# Mutating a nanobody against adenylate kinase

The target was a bacterial adenylate kinase.

Target sequence: MSQPARFRTLLILGAPGSGKGTQGKVLGAIPRFHHLACGDVFRSLDTRTPLGQKFVEYSSRGELVPDDLTVQLWHANINQRVDGHVFKPEIDFLVLDGIPRNVEQAKLMEKDIEVLKVFHLSCPDRTELARRLRKRALKDNRFDDANEAVIQQRFATYEAETKPILDYYAGDRICQIDASQPPAKVLYDIIAGVMTLEAWRDIEKMRV

Starting nanobody, numbered sequentially along the chain: EVQLVESGGGLVQAGGSLRLSCVASGIFSTYDFHAWYRQPPGNERDWVATINRKNTFYADSVKGRFTVSRDNAKNTLYLQMNSLEPEDTATYYCWDDLLEIWGQGTLVTVSS

The two are predicted to dock like this:
């Protein structure tokens, strides 16, 4: 049997502080779900490979890495997981967090992923998101107005570059999740969204 | 795995200067924020300075005295500390926001 043409994929999107990484990790701990965060790709990058050397060329010059190189690095990473039997594309859902980072990456990934649902972790109260980011930094004992400017720049980058991904995908694939809820309720709503998928119902019908 | 290693700490007299370095064993991303934090003895960790591709940011207590910079070719984050005061005594840590990792720290002691 040939492998599926594209990975069955769930995207988790949200502004900084929305909890997307936490939710991705928890969902990925459930059988049939495999979580891959953008940071995972870069933490394990082997700079001695041809792709790794190309990344170093851009990074060492302080230049932005092209989107096609970023997608190639991601694709190499997920293929290693397939080859190692950690990700089993025939039976697993892929849960992506932090990639694609923009619409161009989403376009480049279309040949590799079939996006079944986009879970948008929405928290309209930017004061609450800023408070969550400060709480993470308060583990590190920080109380400073300059920290506010850093937080606001992170929001601006998300709004300009990542949030437009929501417009790229068809609206019936977008699942709005109220991220102001406790983490358990956020997870409950994500799982409820997963259970509406045809691919999930097909699994339930197999009841063997 | 990528690691961050701080160096350049030591004992210095008040009014003196030090330059701290943080070297990544892997790769810096120019998209993301890098930062310096410090932990005074017996206290919690405080934010000091942050840099991204275009901007630098400083805690009020260090503005005008400290300068953060990066050398992307060397995968190195710097903190130039001038006009040091005894209150600057701390272990200094670097932080990479993309990878969500800390360095192990370098101790700075400022004597009066």
């Amino acid at each position: 049997m040939s492998q599926p043409a594209r990975f069955r994929t769930l995207l988790i999107l949200g502004a900084p502080g929305s909890g997307k990484g936490t939710q991705g990790k928890v969902l990925g701990a459930i059988p049939r779900f495999h979580h891959l965060a953008c940071g995972d790709v870069f933490r394990s990058l082997d700079t001695r490979t041809p792709l790794g050397q190309k990344f170093v060329e851009y990074s060492s010059r302080g230049e932005l890495v092209p989107d096609d190189l970023t997608v190639q690095l991601w694709h190499a990473n997920i293929n290693q997981r397939v080859d190692g039997h950690v990700f089993k594309p025939e039976i697993d859902f892929l849960v992506l967090d932090g990639i694609p980072r923009n619409v161009e990456q989403a376009k480049l990934m279309e040949k590799d992923i079939e996006v079944l649902k986009v879970f948008h972790l929405s928290c309209p109260d930017r004061t609450e998101l800023a408070r969550r980011l400060r709480k993470r930094a308060l583990k590190d004992n920080r109380f400073d107005d300059a920290n506010e400017a850093v937080i606001q720049q992170r929001f601006a980058t998300y709004e300009a570059e990542t949030k437009p991904i929501l417009d790229y995908y068809a609206g019936d694939r977008i699942c709005q999740i109220d991220a102001s809820q406790p983490p358990a309720k956020v997870l409950y709503d994500i799982i409820a969204g997963v259970m509406t998928l045809e691919a999930w119902r097909d699994i339930e019908k197999m009841r063997v | 795995e990528v690691q961050l290693v701080e160096s350049g700490g030591g004992l210095v007299q008040a009014g003196g200067s030090l330059r701290l370095s943080c070297v990544a064993s892997g790769i810096f991303s120019t998209y993301d924020f890098h930062a310096w934090y410090r932990q005074p003895p017996g206290n919690e960790r405080d934010w000091v300075a942050t840099i991204n591709r275009k901007n630098t940011f400083y805690a009020d207590s260090v503005k005008g005295r400290f300068t953060v910079s990066r050398d992307n070719a060397k995968n190195t984050l710097y903190l130039q500390m001038n006009s040091l005061e005894p209150e600057d005594t701390a272990t200094y840590y670097c932080w990479d926001d993309l990878l969500e990792i800390w360095g192990q720290g370098t101790l700075v002691t400022v004597s009066s």

All structures and outcomes here came from a prediction model, so real binding may differ.

## Y31→R and Y58→R

The first mutant combined two nanobody mutations, Y31→R in CDR1 and Y58→R in CDR2. Y31 rested against target L64, while Y58 had no steady partner.

Predicted affinity increased, and this became the running best. R31 kept L64 and reached target R101, despite their like charges, while R58 made no lasting contact. Added packing may have helped, but neither mutation was tested alone.

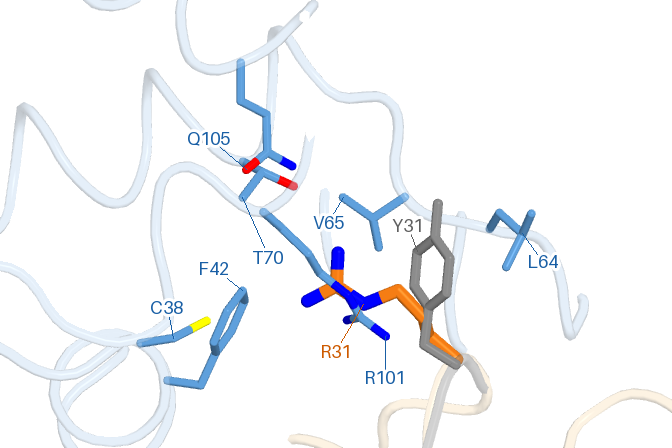
Y31→R near target L64 and R101, with the old side chain gray, the new one orange and target residues blue. In every panel, a dashed line is a polar contact in that particular model; the discussion ignores those that don't recur across predictions.

## H34→Q

Next came H34→Q, at a CDR1 position without steady contact with the target.

The mutant outperformed the running best in silico and replaced it. Q34 made no steady contact either. Elsewhere, binder L98 gained target C38 and binder I27 lost target F42. The contacts offered no clear explanation, so the effect may have been indirect.

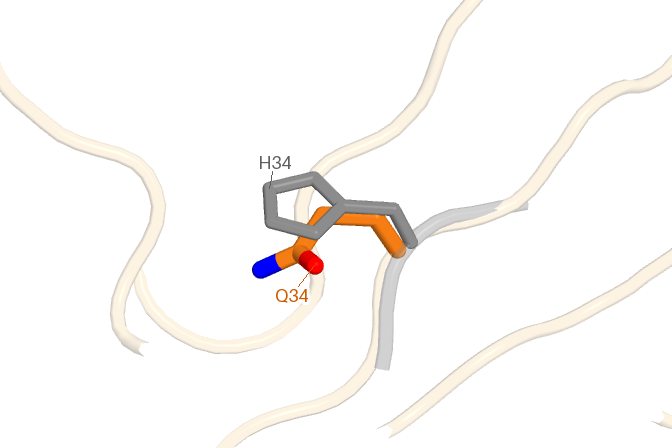
H34→Q, with no target residue close enough to be drawn.

## F28→L and R31→Y

Still in CDR1, F28→L was paired with the reversion R31→Y. The backbone of F28 hydrogen-bonded to target S59. R31 touched target L64 and R101 and by now formed a salt bridge with E161.

Computed binding went down. L28 preserved the backbone bond, and Y31 kept the packing but traded the salt bridge for a hydrogen bond to target Q105. Binder L98 also lost target C38. The missing charge pair was a plausible cause, though F28→L could have contributed.

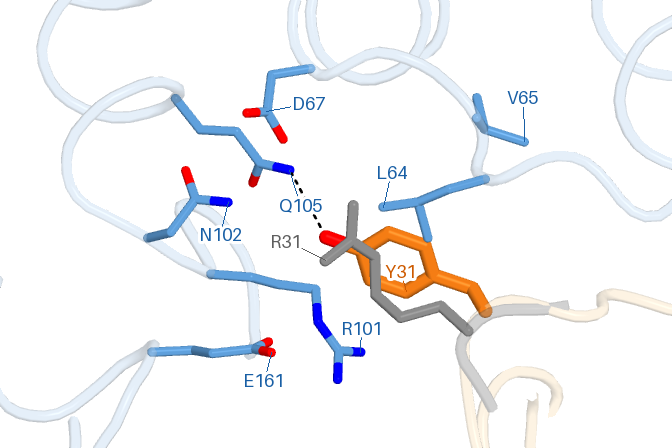
R31→Y among target L64, R101, Q105 and E161.

## F33→L and L99→T

This mutant carried F33→L in CDR1 and L99→T in CDR3. F33 lay against V150, Q153 and R154 on a target helix. L99 sat on target F42 and R43, with its backbone hydrogen-bonded to R43.

The pair was predicted to be severely damaging, and the nanobody could not be placed reliably. Both side chains became smaller, which perhaps left two helical patches poorly covered.

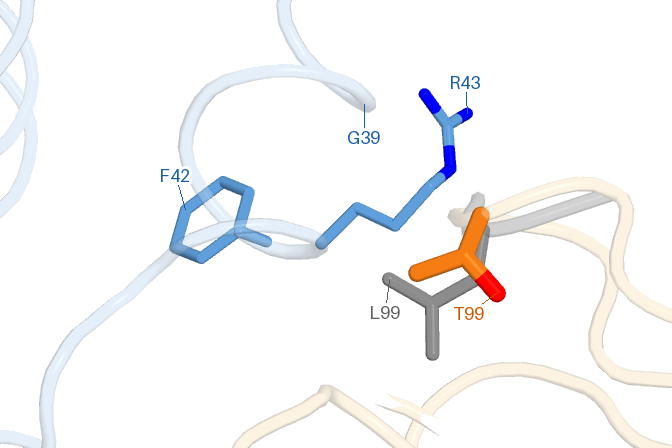
L99→T beside target G39, F42 and R43.

## R31→W and L99→R

Here R31→W replaced the partner of target L64, R101 and E161, while L99→R replaced the leucine on target F42 and R43.

Predicted affinity fell sharply, with no dependable pose to inspect. By inference, tryptophan gave up the salt bridge, and the new arginine risked repulsion from target R43.

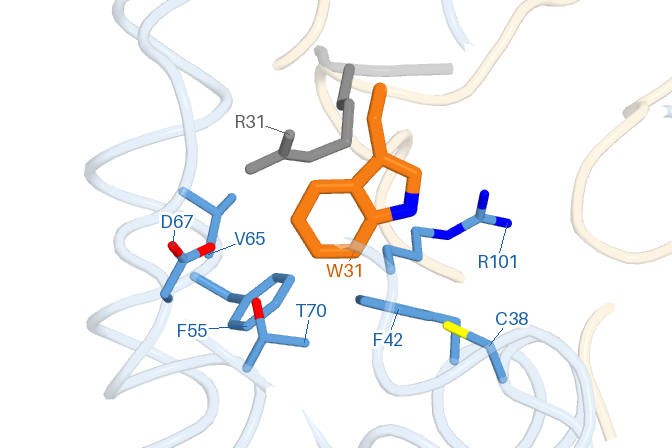
R31→W near target F42, D67 and R101.

## F57→M and L99→V

What about keeping the side chains hydrophobic? F57→M changed a CDR2 ring lying on target A149, V150 and Q153, and L99→V shortened the residue on target F42 and R43.

The mutant underperformed badly in silico, and its position on the target was uncertain. Hydrophobicity alone was apparently insufficient at one or both sites.

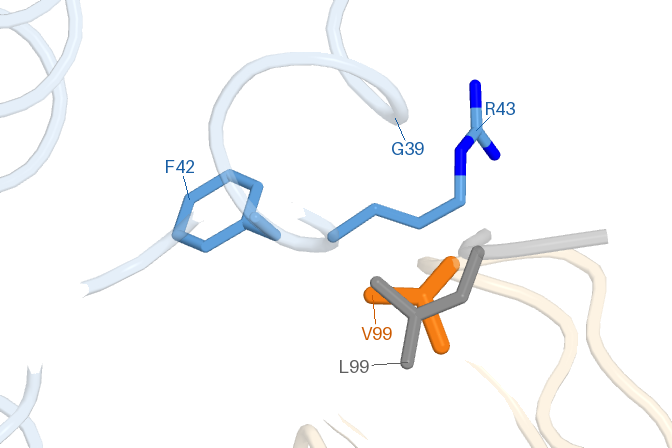
L99→V next to target F42 and R43.

## F57→D and E100→D

F57→D put an acid in place of that same ring on target A149, V150 and Q153. With it came E100→D in CDR3, where the glutamate only grazed target R43.

Computed binding dropped steeply. D100 still grazed R43, but D57 retained just a faint contact with A149. Losing the ring's cover over the helix seemed the likelier cause, although the two mutations were not separated.

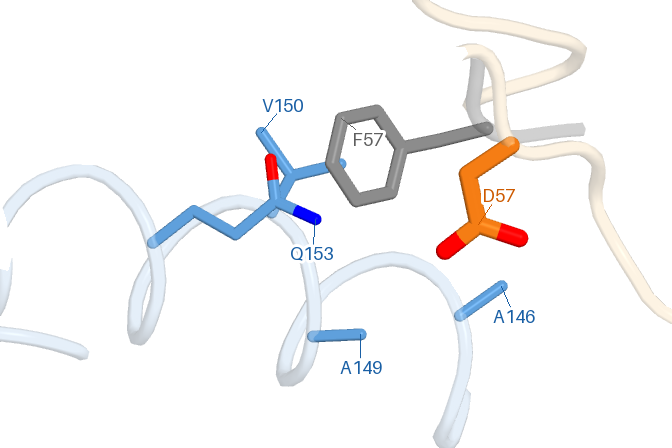
F57→D facing target A149, V150 and Q153.

## F57→M and L98→I

F57→M appeared again, opposite target A149, V150 and Q153, this time with L98→I in CDR3. L98 nestled against target C38 and F42.

This was predicted to be highly damaging, and no trustworthy complex emerged. Methionine lacks a flat ring and isoleucine branches closer to the backbone than leucine, so either could have spoiled the fit.

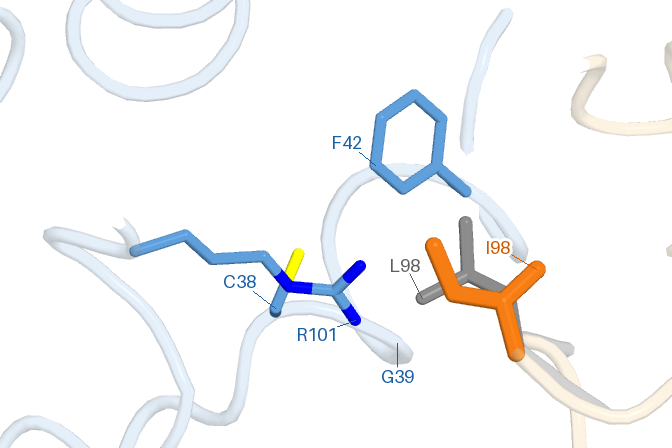
L98→I near target C38, F42 and R101.

## L98→P

A single mutation, L98→P, then altered the same leucine on target C38 and F42.

Predicted affinity decreased greatly, and the binding geometry was unresolved. Proline has less reach and restricts the backbone, so it may have both removed packing and distorted CDR3.

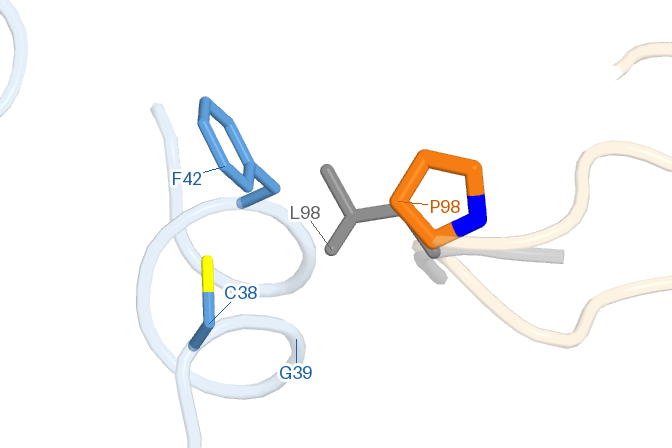
L98→P beside target C38, G39 and F42.

## F57→L and L99→W

F57→L shrank the side chain on target A149, V150 and Q153, while L99→W enlarged the one on target F42 and R43.

In silico, the mutant fell far short of the running best. No reliable placement was found. Leucine may have covered too little of its helix, or tryptophan may have crowded the other patch.

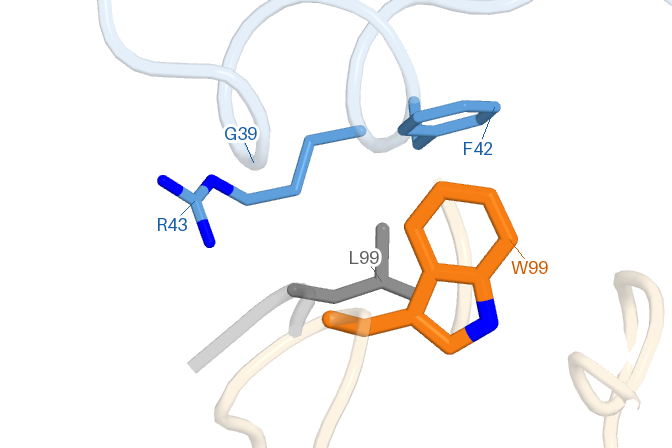
L99→W with target G39, F42 and R43.

## T50→R and L99→D

T50→R and L99→D each introduced a charge. T50, in CDR2, touched target V150, and L99 leaned on target F42 and R43.

Computed binding went down a long way, leaving no credible pose. One might have expected aspartate to pair with R43, but both mutations placed charge against nonpolar surface, which probably carried a cost.

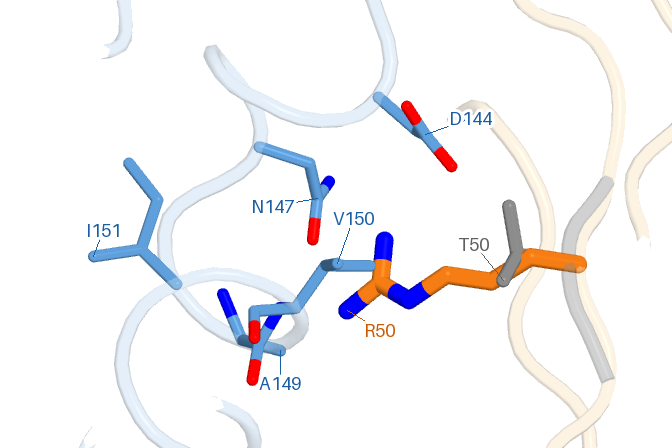
T50→R, laid onto the earlier design's pose, near target D144, N147 and V150.

## D32→L and R53→F

D32→L and R53→F each removed a charge. D32, in CDR1, formed a salt bridge with target R101, and R53, in CDR2, lay against target L64.

The combination was predicted to be very damaging, and the model could not settle on a complex. Leucine could not replace the salt bridge, a plausible reason, but the share due to R53→F remained unknown.

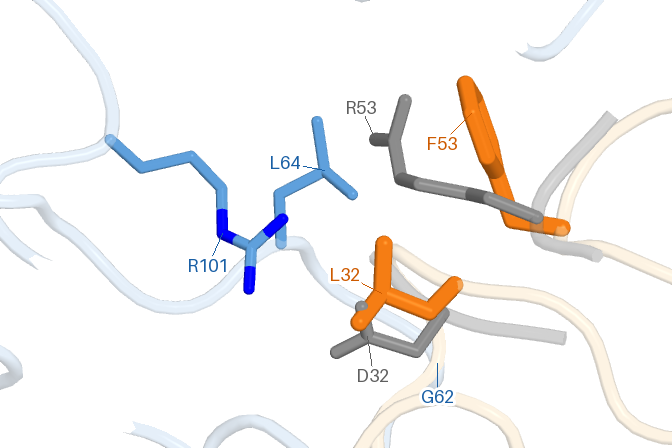
R53→F and D32→L near target G62, L64 and R101.

## D32→Y

D32→Y changed that salt-bridge partner of target R101 on its own.

Predicted affinity decreased. Y32 still met R101, through packing and a hydrogen bond. This suggested that a neutral contact was an incomplete substitute for a negative charge beside this arginine.

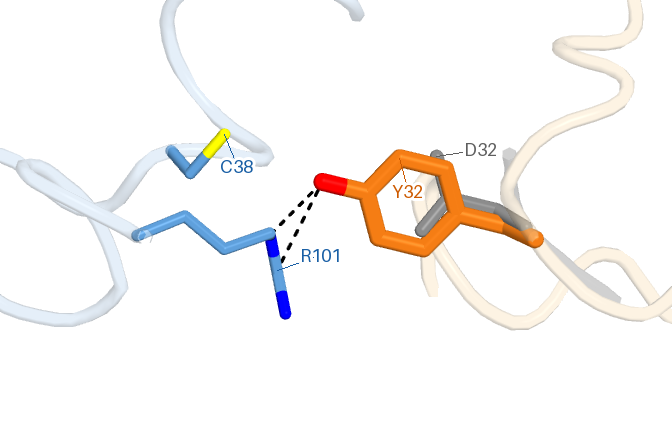
D32→Y next to target C38 and R101.

## D97→L

Over in CDR3, D97→L replaced the aspartate that paired with target R154.

The mutant underperformed by a wide margin in silico and could not be positioned with confidence. The likely reason was that R154 lost its counter-charge and was offered only a nonpolar side chain.

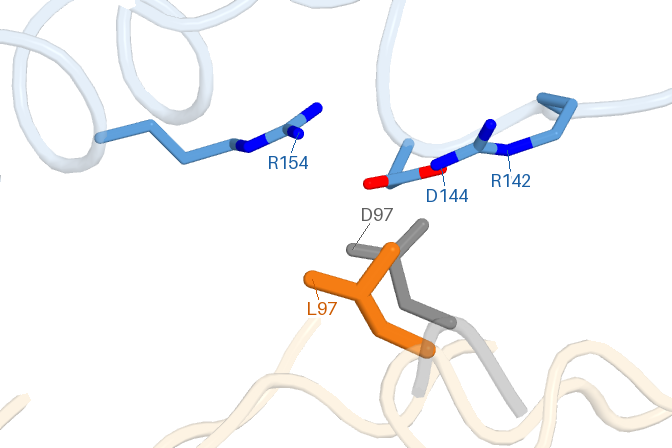
D97→L near target R142, D144 and R154.

## T30→V and F57→W

The running best, still the H34→Q mutant, next received T30→V and F57→W. T30, in CDR1, touched target G62 and hydrogen-bonded to the backbone of E63. F57 covered target A149, V150 and Q153.

Computed binding went up, and both mutations were carried forward. V30 kept G62 without the hydrogen bond, and W57 lay on V150 and Q153. No new partner explained the gain, though the broader ring may have fitted the helix more snugly.

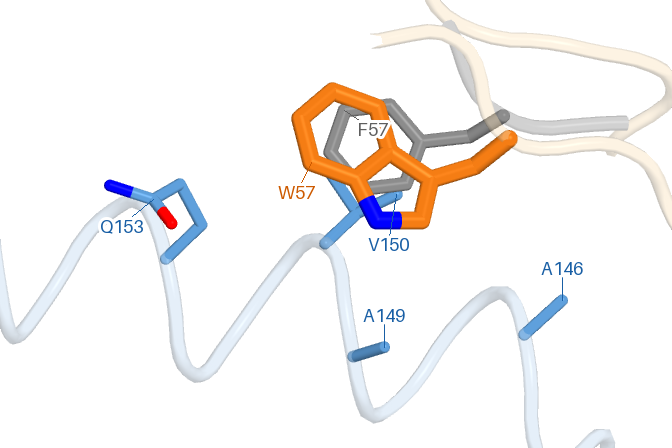
F57→W facing target A149, V150 and Q153.

## L98→Y

On that background, L98→Y put an aromatic ring where leucine met target C38 and F42.

The mutation was predicted to be strongly damaging. Y98 kept both partners, and binder V30 even gained target L64, so the contacts did not account for the drop. Perhaps the site accommodated a bulky, polar-tipped ring poorly.

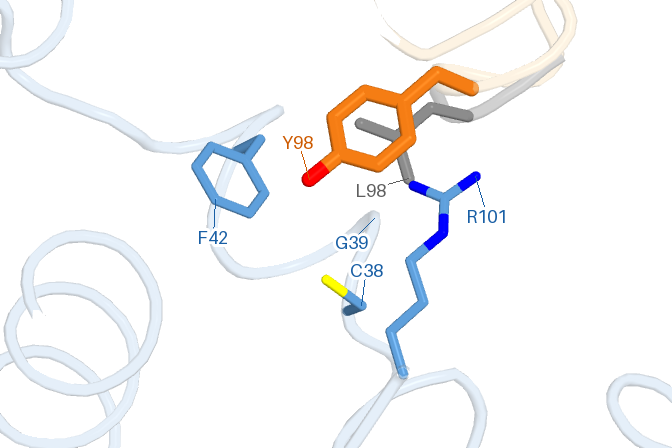
L98→Y among target C38, F42 and R101.

## V30→T

The reversion V30→T restored threonine where valine touched target G62, leaving binder W57 in place.

It was predicted to be tolerated, with essentially no change, and the running best kept valine. T30 regained its hydrogen bond to the backbone of target E63. Target R136 also picked up packing from binder W95 and a salt bridge from binder D97. Since position 30 mattered so little, the earlier gain probably came from F57→W.

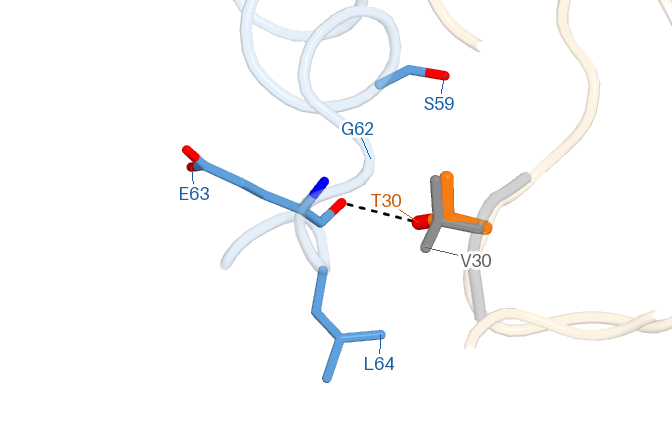
V30→T beside target G62, E63 and L64.

## F28→L and F33→M

F28→L and F33→M each removed a CDR1 ring. F28 bonded to target S59 through its backbone, and F33 rested on target V150, Q153 and R154.

Predicted affinity decreased sharply. L28 kept its bond, but M33 lost Q153 and the nanobody shifted. In its framework, Y37 gained target F143, while W47 lost target V150 and D60 lost its bond to target D144. The ring at 33 may have anchored the pose, although F28→L could not be excluded as a cause.

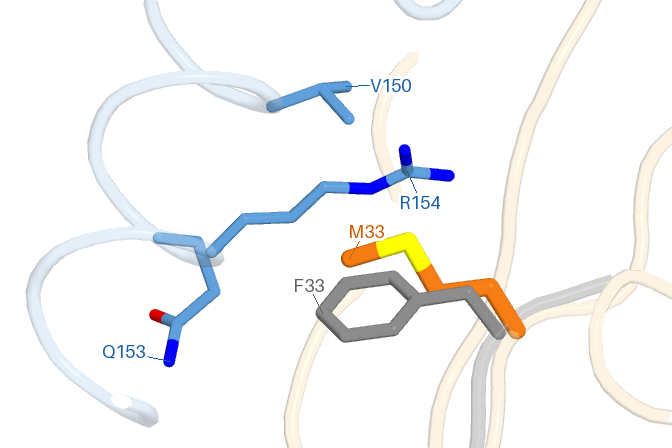
F33→M against target V150, Q153 and R154.

## The overall best design

The best design carried T30→V, Y31→R, H34→Q, F57→W and Y58→R. It far outperformed the start in silico, and its interface was predicted with moderate confidence.

Final sequence: EVQLVESGGGLVQAGGSLRLSCVASGIFSVRDFQAWYRQPPGNERDWVATINRKNTWRADSVKGRFTVSRDNAKNTLYLQMNSLEPEDTATYYCWDDLLEIWGQGTLVTVSS

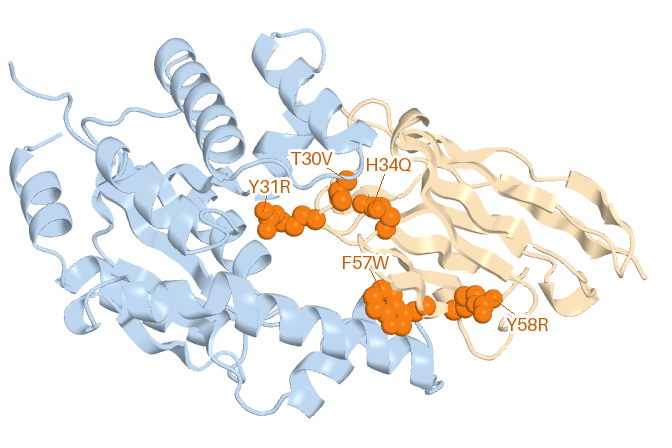
The whole final complex, with the target pale blue, the binder pale orange and side chains that differ from the start as orange spheres.

## What this target wanted from a binder

So what did the predictions favor? First, aromatic rings at binder positions 33 and 57, covering the target helix around V150 and Q153, with tryptophan apparently preferable at 57. Second, leucines at binder 98 and 99, against target C38, F42 and R43. Every mutant that removed one of these rings or leucines fared far worse, though only at 98 was such a loss tested alone.

Third, they favored complementary charges: binder D32 with target R101, binder D97 with target R154 and, less certainly, binder R31, which bridged to target D67 and E161 in the final model. Binder position 30 accepted threonine or valine, and glutamine was favored over histidine at 34 without steady target contact.

The predictions argued against neutralizing either aspartate, against proline or tyrosine at 98 and, on the evidence of paired mutations, against losing the rings at 33 and 57 or changing the size or charge of L99.